User: The target is Stress responsive A/B Barrel Domain-containing protein.

Target sequence: MITHIVLFRLKDRSPENIERTAEVLRSMEGKIDELLSLEIGVDVLRSGRSYDIALTAKFDSLEALGAYQVHPVHQEIVRYMSEAGEASVSVDYETN

Starting nanobody: QVQLQESGGGLVQPGGSLRLSCAASGFTFSAAVMYWVRQAPGEGREWVSVIDPSGKYTYYADSVKGRFTIARDNVKNTLYLLMDSLKSDDTAVYYCAADALEPGGLFPRLHWGQGTQVTVSS

Co-folded model of the target and the binder:
């Protein structure tokens, strides 16, 4: 199993825009067969090194992650984030 | 530095074929999701096709499905778009794009080539 984690920092960091962006990310729920689980969290600490939104997703394999990467539902998210996002970092790790 | 250089555009008659190439350097090509995006004059960008890092998975816009083929060569660090049955509506500047980390950069982001013009006209 692959755990895919992405931290996003937004251009507009207002609470309203952060919430709107989190809802856009949540809109993938139930629409992508390879996406086994999706959790979208909004940062509550707001420290100097905090990002704004965390995405945690699980896949059966790196192959399933590849299918997710090109899926049209995910690609709508990529287009949205290409405008809304300032920066992102990610890690992909294997469990079990 | 991330570099993406498109080539293979030109003037072609309707029904014709072209092969676009995008030579990539300055990042780990085999780890990047790669895209072809086009823009016609006065229009927004249309995301034509996408290919995963392994080359196993692809997706196409409905407007080009069945006529265009995206491919990658991870040994030569080159992305391709094979365009068949071209129509006047395919006239646009075609851009190669990559989700990649630039050298010395802290965060991955989308990088864009300069584009290559494709004109389908009688």
């Amino acid at each position: 199993m692959i755990t895919h984690i992405v931290l996003f920092r937004l251009k507009d960091r207002s609470p309203e825009n952060i919430e709107r962006t989190a809802e856009v990310l949540r809109s993938m729920e139930g629409k992508i067969d390879e996406l086994l689980s999706l959790e979208i969290g909004v940062d509550v600490l707001r420290s100097g090194r905090s990002y704004d939104i965390a995405l945690t997703a699980k896949f059966d394999s790196l192959e399933a992650l590849g299918a997710y990467q090109v899926h049209p539902v995910h690609q709508e998210i990529v287009r949205y984030m290409s405008e809304a996002g300032e920066a992102s970092v990610s890690v992909d790790y294997e469990t079990n | 530095q991330v570099q993406l250089q498109e080539s293979g555009g030109g003037l072609v008659q309707p029904g014709g074929s072209l092969r676009l190439s995008c030579a990539a350097s300055g990042f780990t090509f085999s780890a990047a999701v790669m895209y072809w995006v086009r823009q016609a004059p006065g229009e927004g960008r249309e995301w034509v096709s996408v290919i995963d890092p392994s080359g196993k998975y692809t997706y196409y816009a409905d407007s080009v499905k069945g006529r265009f083929t995206i491919a990658r060569d991870n040994v030569k660090n080159t992305l391709y778009l094979l365009m068949d049955s071209l129509k006047s509506d395919d006239t646009a500047v075609y851009y190669c794009a990559a989700d990649a980390l630039e050298p010395g950069g802290l965060f991955p982001r989308l990088h864009w080539g300069q584009g290559t013009q494709v004109t389908v006209s009688s």

Model: All structures and binding changes here are predicted, not measured.

User: Numbering each chain sequentially, is the nanobody variant D52N+Y57S+F107I a downgrade?

Model: No, it is a large predicted upgrade and becomes the template. In CDR2, N52 trades packing on target G66 for packing and a hydrogen bond with target Q69. S57 keeps target G66 and V70 but gives up E63 and A67. In CDR3, I107 lies along target G85 through S88, where phenylalanine met only A87, and binder L106 gains a backbone hydrogen bond with target S88. This variant cannot separate the three contributions.

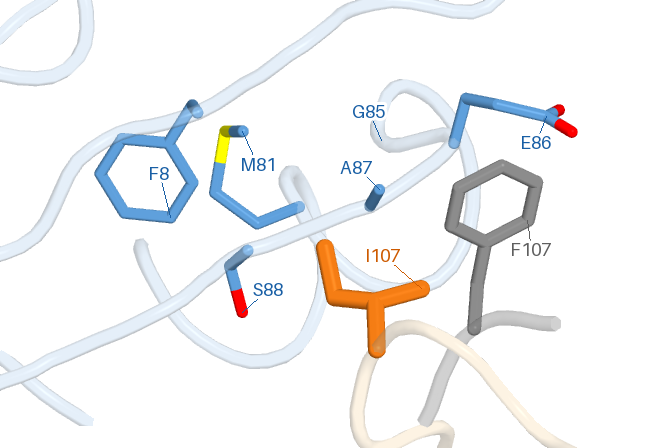
F107I near target F8, M81 and G85 through S88, with the old binder laid onto the new pose (old side chain gray, new orange, target blue). Throughout, dashed lines are the polar contacts of just the one model drawn; the discussion ignores those that don't recur across predictions.

User: True or false: I51W+D99Y changes binding very little.

Model: False; predicted binding deteriorates sharply. In the template, I51 only grazes target V70, and D99 rests against target V78. The variant has no reliable placement, so crowding by the larger rings is only a guess.

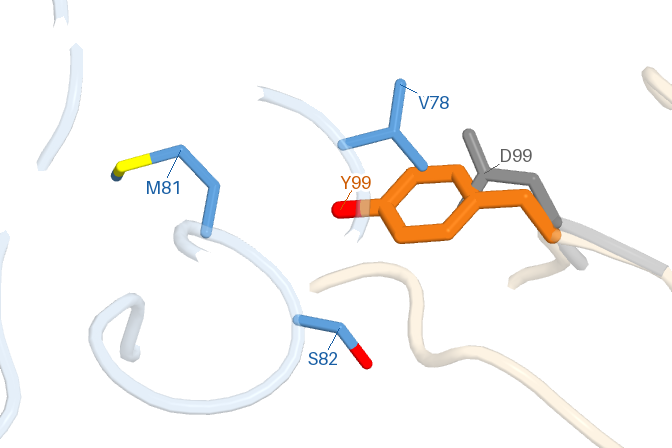
D99Y laid onto the template's pose, near target V78, M81 and S82.

User: Tighter or looser binding after P53R+I107F?

Model: Much looser, by prediction. Binder position 53 only brushes target Q69 either way. F107 adds target F8 and M81 to its contacts, but binder N52 loses its hold on target Q69. Touching more residues at one spot does not guarantee a better interface.

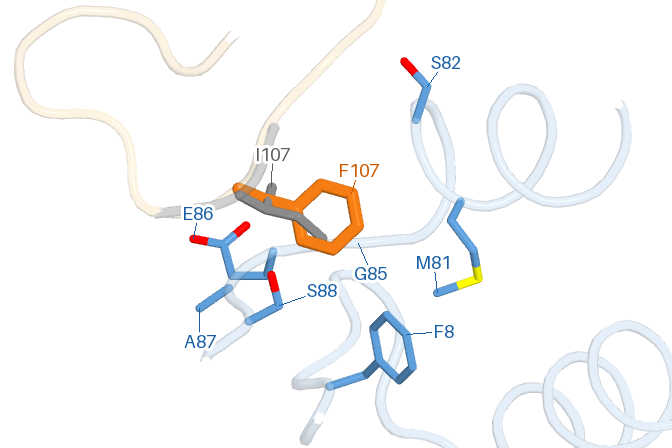
I107F among target F8, M81, S82 and G85 through S88.

User: Does T58R+Y59Q raise, lower or preserve binding?

Model: It lowers predicted binding greatly. R58 stays marginal to target V70, and Q59 still meets target V70 and P72, but the pose shifts and binder N52 leaves target Q69 for G66. An aromatic ring may suit that nonpolar valine and proline patch better than a flexible amide.

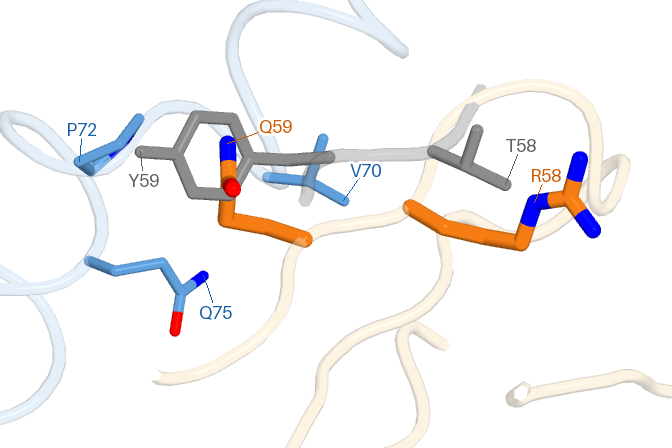
T58R+Y59Q beside target V70, P72 and Q75.

User: Should Y35K+L106I count as a downgrade from the template?

Model: Yes, a predicted downgrade. K35 keeps tyrosine's contact with target Q75 and adds a hydrogen bond. I106, like leucine, touches target A87 and bonds to the S88 backbone. These contacts do not explain the loss.

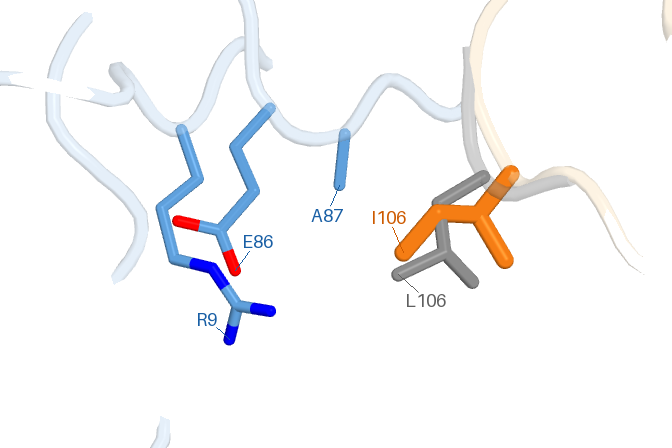
L106I near target R9, E86 and A87.

User: True or false: I51W+S57V makes little difference.

Model: False; modelled binding weakens. Binder position 57 loses target G66 and V70, and neither new residue holds a steady contact. The nanobody shifts, its framework W47 moving from target R79 to V70 and Q75. Either substitution could be responsible.

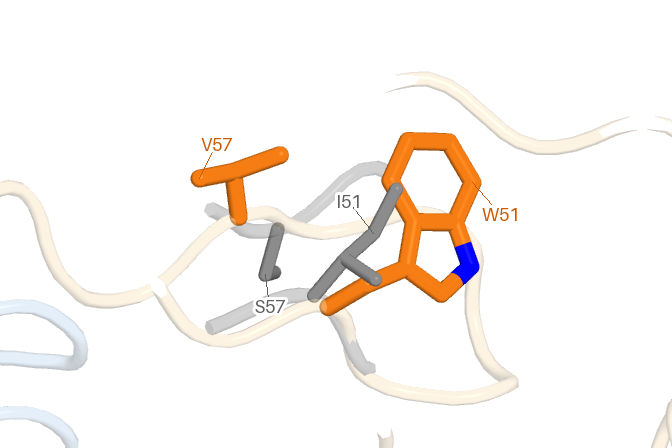
I51W+S57V, with the old binder laid onto the new pose and no target residue close enough to draw.

User: Tighter or looser after Y59V+L110E?

Model: Far looser in the model. V59 keeps target V70 but no longer reaches P72. E110 forms a salt bridge with target R79, replacing leucine's packing against target V78, R79 and S82 and its backbone hydrogen bond to S82. One charge pair apparently cannot repay the losses at both positions.

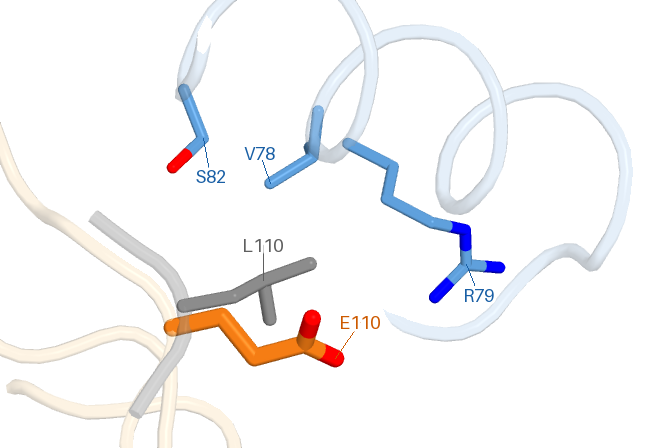
L110E beside target V78, R79 and S82.

User: Indicate whether Y59L+L106W raises, lowers or preserves binding.

Model: It lowers expected binding steeply. The template sets Y59 against target V70 and P72, and L106 against target A87 and S88. No dependable complex emerges for the variant, so its contacts cannot be compared.

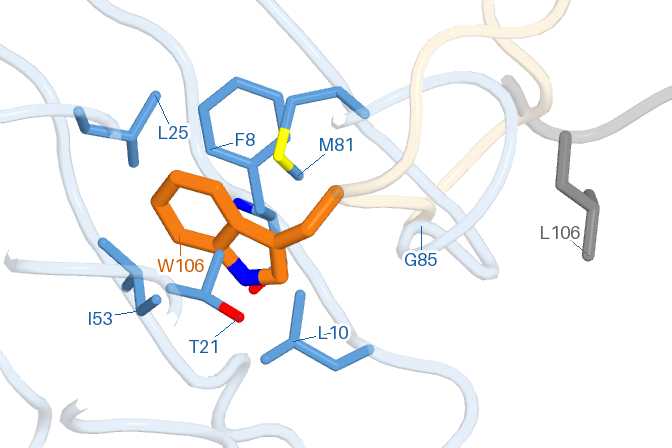
L106W laid onto the template's pose, near target F8, L10, M81 and G85.

User: Is N52L+L106W a downgrade?

Model: Yes, a severe one by prediction. Leucine cannot make the side-chain hydrogen bond that N52 offers target Q69, and tryptophan may be too bulky beside target A87. Both are inferences, as the binding mode is again uncertain.

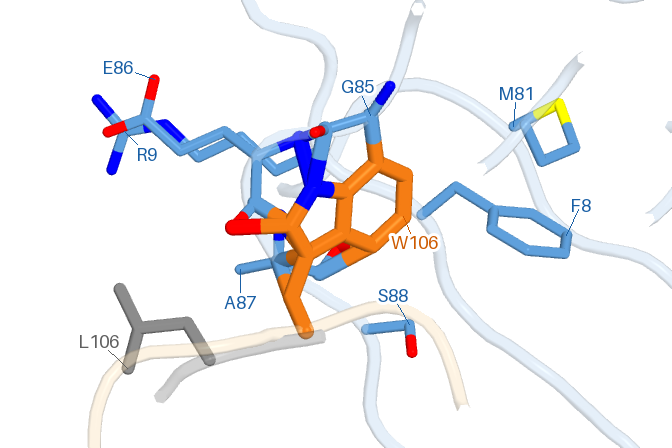
L106W with target F8, R9, M81 and G85 through S88.

User: True or false: V50I+Y59V leaves binding about the same.

Model: False; computed binding falls a long way. Template residues V50 and Y59 both touch target V70, and reach target Q75 and P72 respectively. Enlarging one while shrinking the other may spoil that joint fit, though no trustworthy pose is available to check.

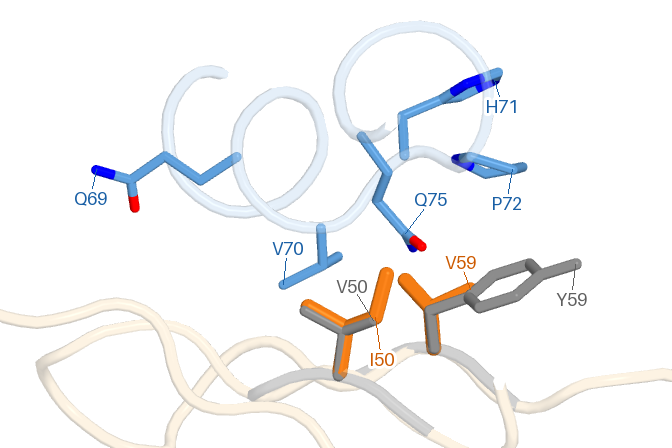
V50I+Y59V laid onto the template's pose, near target V70, P72 and Q75.

User: Tighter or looser with S57D+L106Y?

Model: Predicted to be much looser. D57 touches target A67 instead of G66 and V70, and binder N52 loses target Q69. Y106 merely skims target S88 and V89, without leucine's backbone hydrogen bond. A large ring may keep the two backbones from pairing.

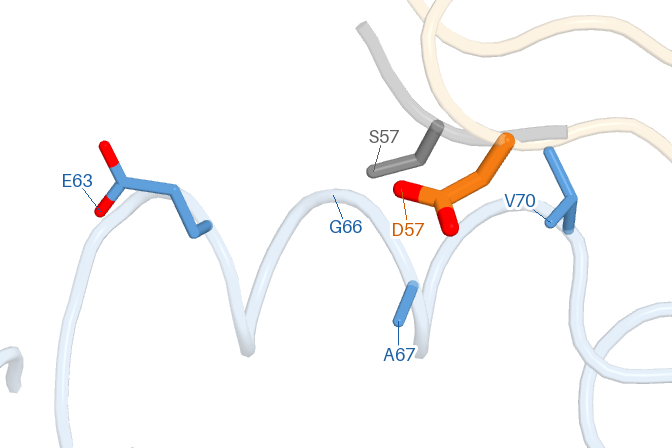
S57D near target E63, G66, A67 and V70.

User: Does Y59F+L106W+I107N raise, lower or preserve binding?

Model: It lowers modelled binding greatly. F59 retains target V70 and P72, but W106 loses the backbone bond to target S88, as tyrosine did. Polar N107 bonds to the backbone of target E86 while giving up G85 and S88. Binder N52 also releases target Q69, so the damage may span both loops.

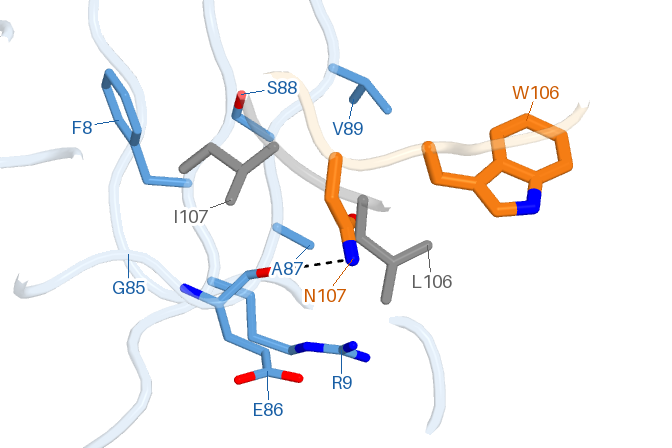
L106W+I107N with target F8, R9 and G85 through V89.

User: Would S57H+D99L be a downgrade?

Model: No, it is a predicted upgrade and the new template. H57 keeps serine's contacts, adds target A67, and hydrogen-bonds to both the side chain and backbone of target E63. L99 meets target V78 as aspartate did, plausibly giving that nonpolar residue a better partner. Binder Y35 gains a hydrogen bond to target Q75, while binder L110 loses its bond to target S82. Either substitution could supply the gain.

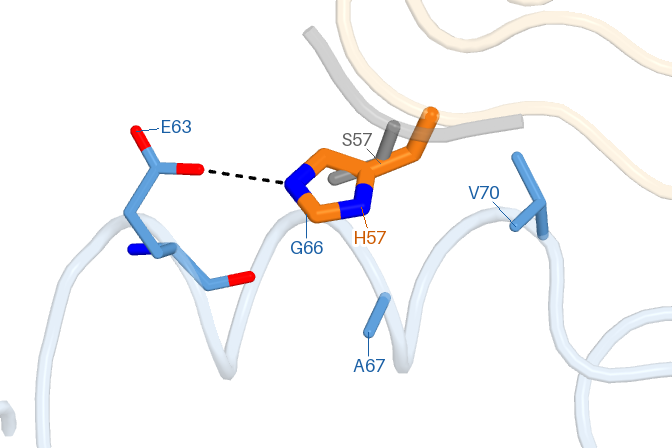
S57H beside target E63, G66, A67 and V70.

User: True or false: L101P+P108E hardly changes binding.

Model: False; predicted binding deteriorates badly. Binder position 101 has no stable target contact before or after, and 108 stays at the fringe near target S82. Contacts do not explain this, although adding one proline and removing another could reshape CDR3.

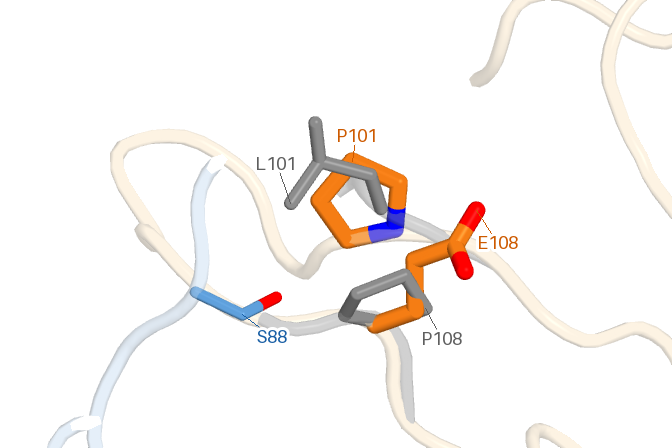
L101P+P108E with target S88.

User: Tighter or looser after K56E+R109L?

Model: Far looser, as computed. Template K56 forms a salt bridge with target E63, which glutamate would likely repel. R109 hydrogen-bonds to the backbone of target S82 and G85, despite the like charge of target K11 nearby, and leucine's side chain cannot do that. The variant cannot be placed confidently, so these explanations are tentative.

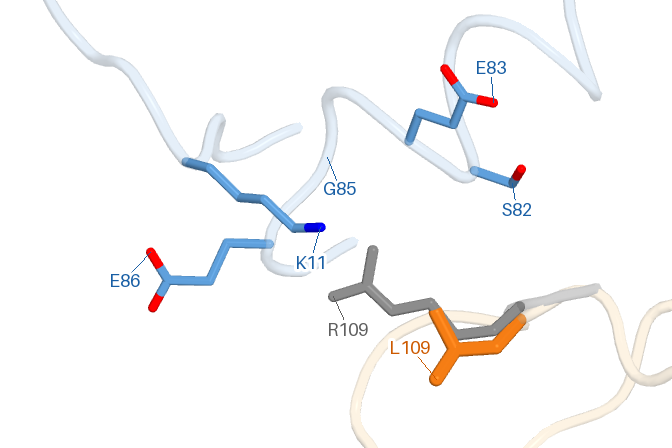
R109L near target K11, S82, E83, G85 and E86.

User: Does H57S+I107M raise, lower or preserve binding?

Model: It raises predicted binding, and the variant becomes the template. S57 gives up the bonds to target E63 but makes one to the backbone of target A67. M107 keeps target G85 through S88 and also reaches F8 and M81. Phenylalanine reached those too, but here binder N52 keeps target Q69. Methionine's flexibility may ease the fit, though its effect is not isolated.

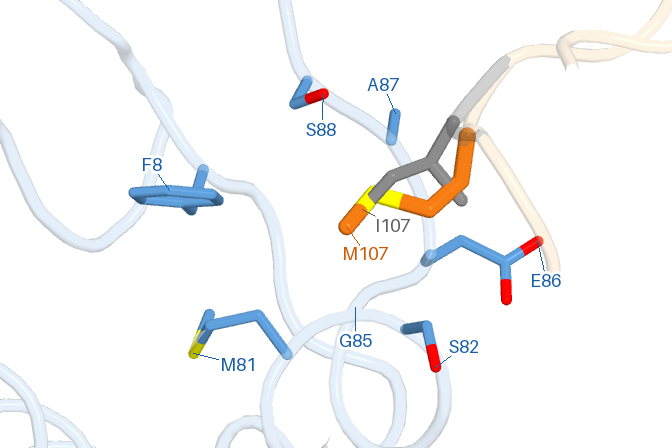
I107M among target F8, M81, S82 and G85 through S88.

User: Which design ranks best overall, and what does this target want?

Model: The best carries D52N+Y57S+D99L+F107M. It is predicted to bind far better than the start, with a confidently modelled interface.

Final sequence: QVQLQESGGGLVQPGGSLRLSCAASGFTFSAAVMYWVRQAPGEGREWVSVINPSGKSTYYADSVKGRFTIARDNVKNTLYLLMDSLKSDDTAVYYCAALALEPGGLMPRLHWGQGTQVTVSS

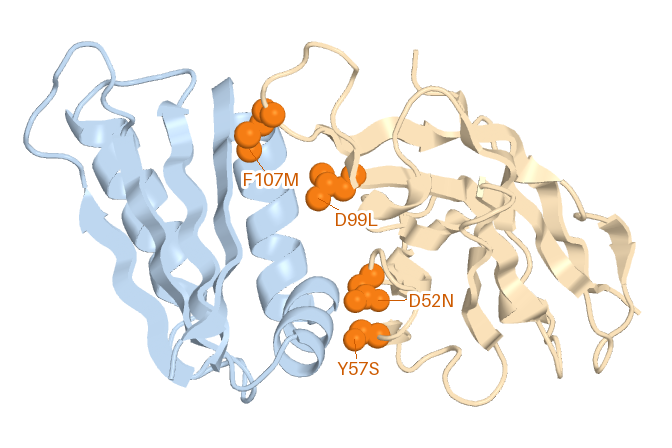
The final complex, with the target pale blue, the binder pale orange and side chains that differ from the start as orange spheres.

The predictions favor nonpolar CDR3 side chains without rings: L99 against target V78, L110 against target R79, M107 reaching target F8 and M81, and L106 pairing its backbone with the target strand at S88. Binder R109 adds hydrogen bonds to the target backbone.

In CDR2, they favor an amide at 52 for target Q69, serine or histidine at 57 near target G66 and A67, and an aromatic ring at 59 over target V70 and P72. Binder Y35 and V50 cover target Q75, and binder W47 meets target R79.

They disfavor variants with large rings at binder 51 or 106, nonaromatic residues at 59, acids at 56, 57 or 110, or rearranged CDR3 prolines. Because every variant combines substitutions, each single-position preference remains an inference.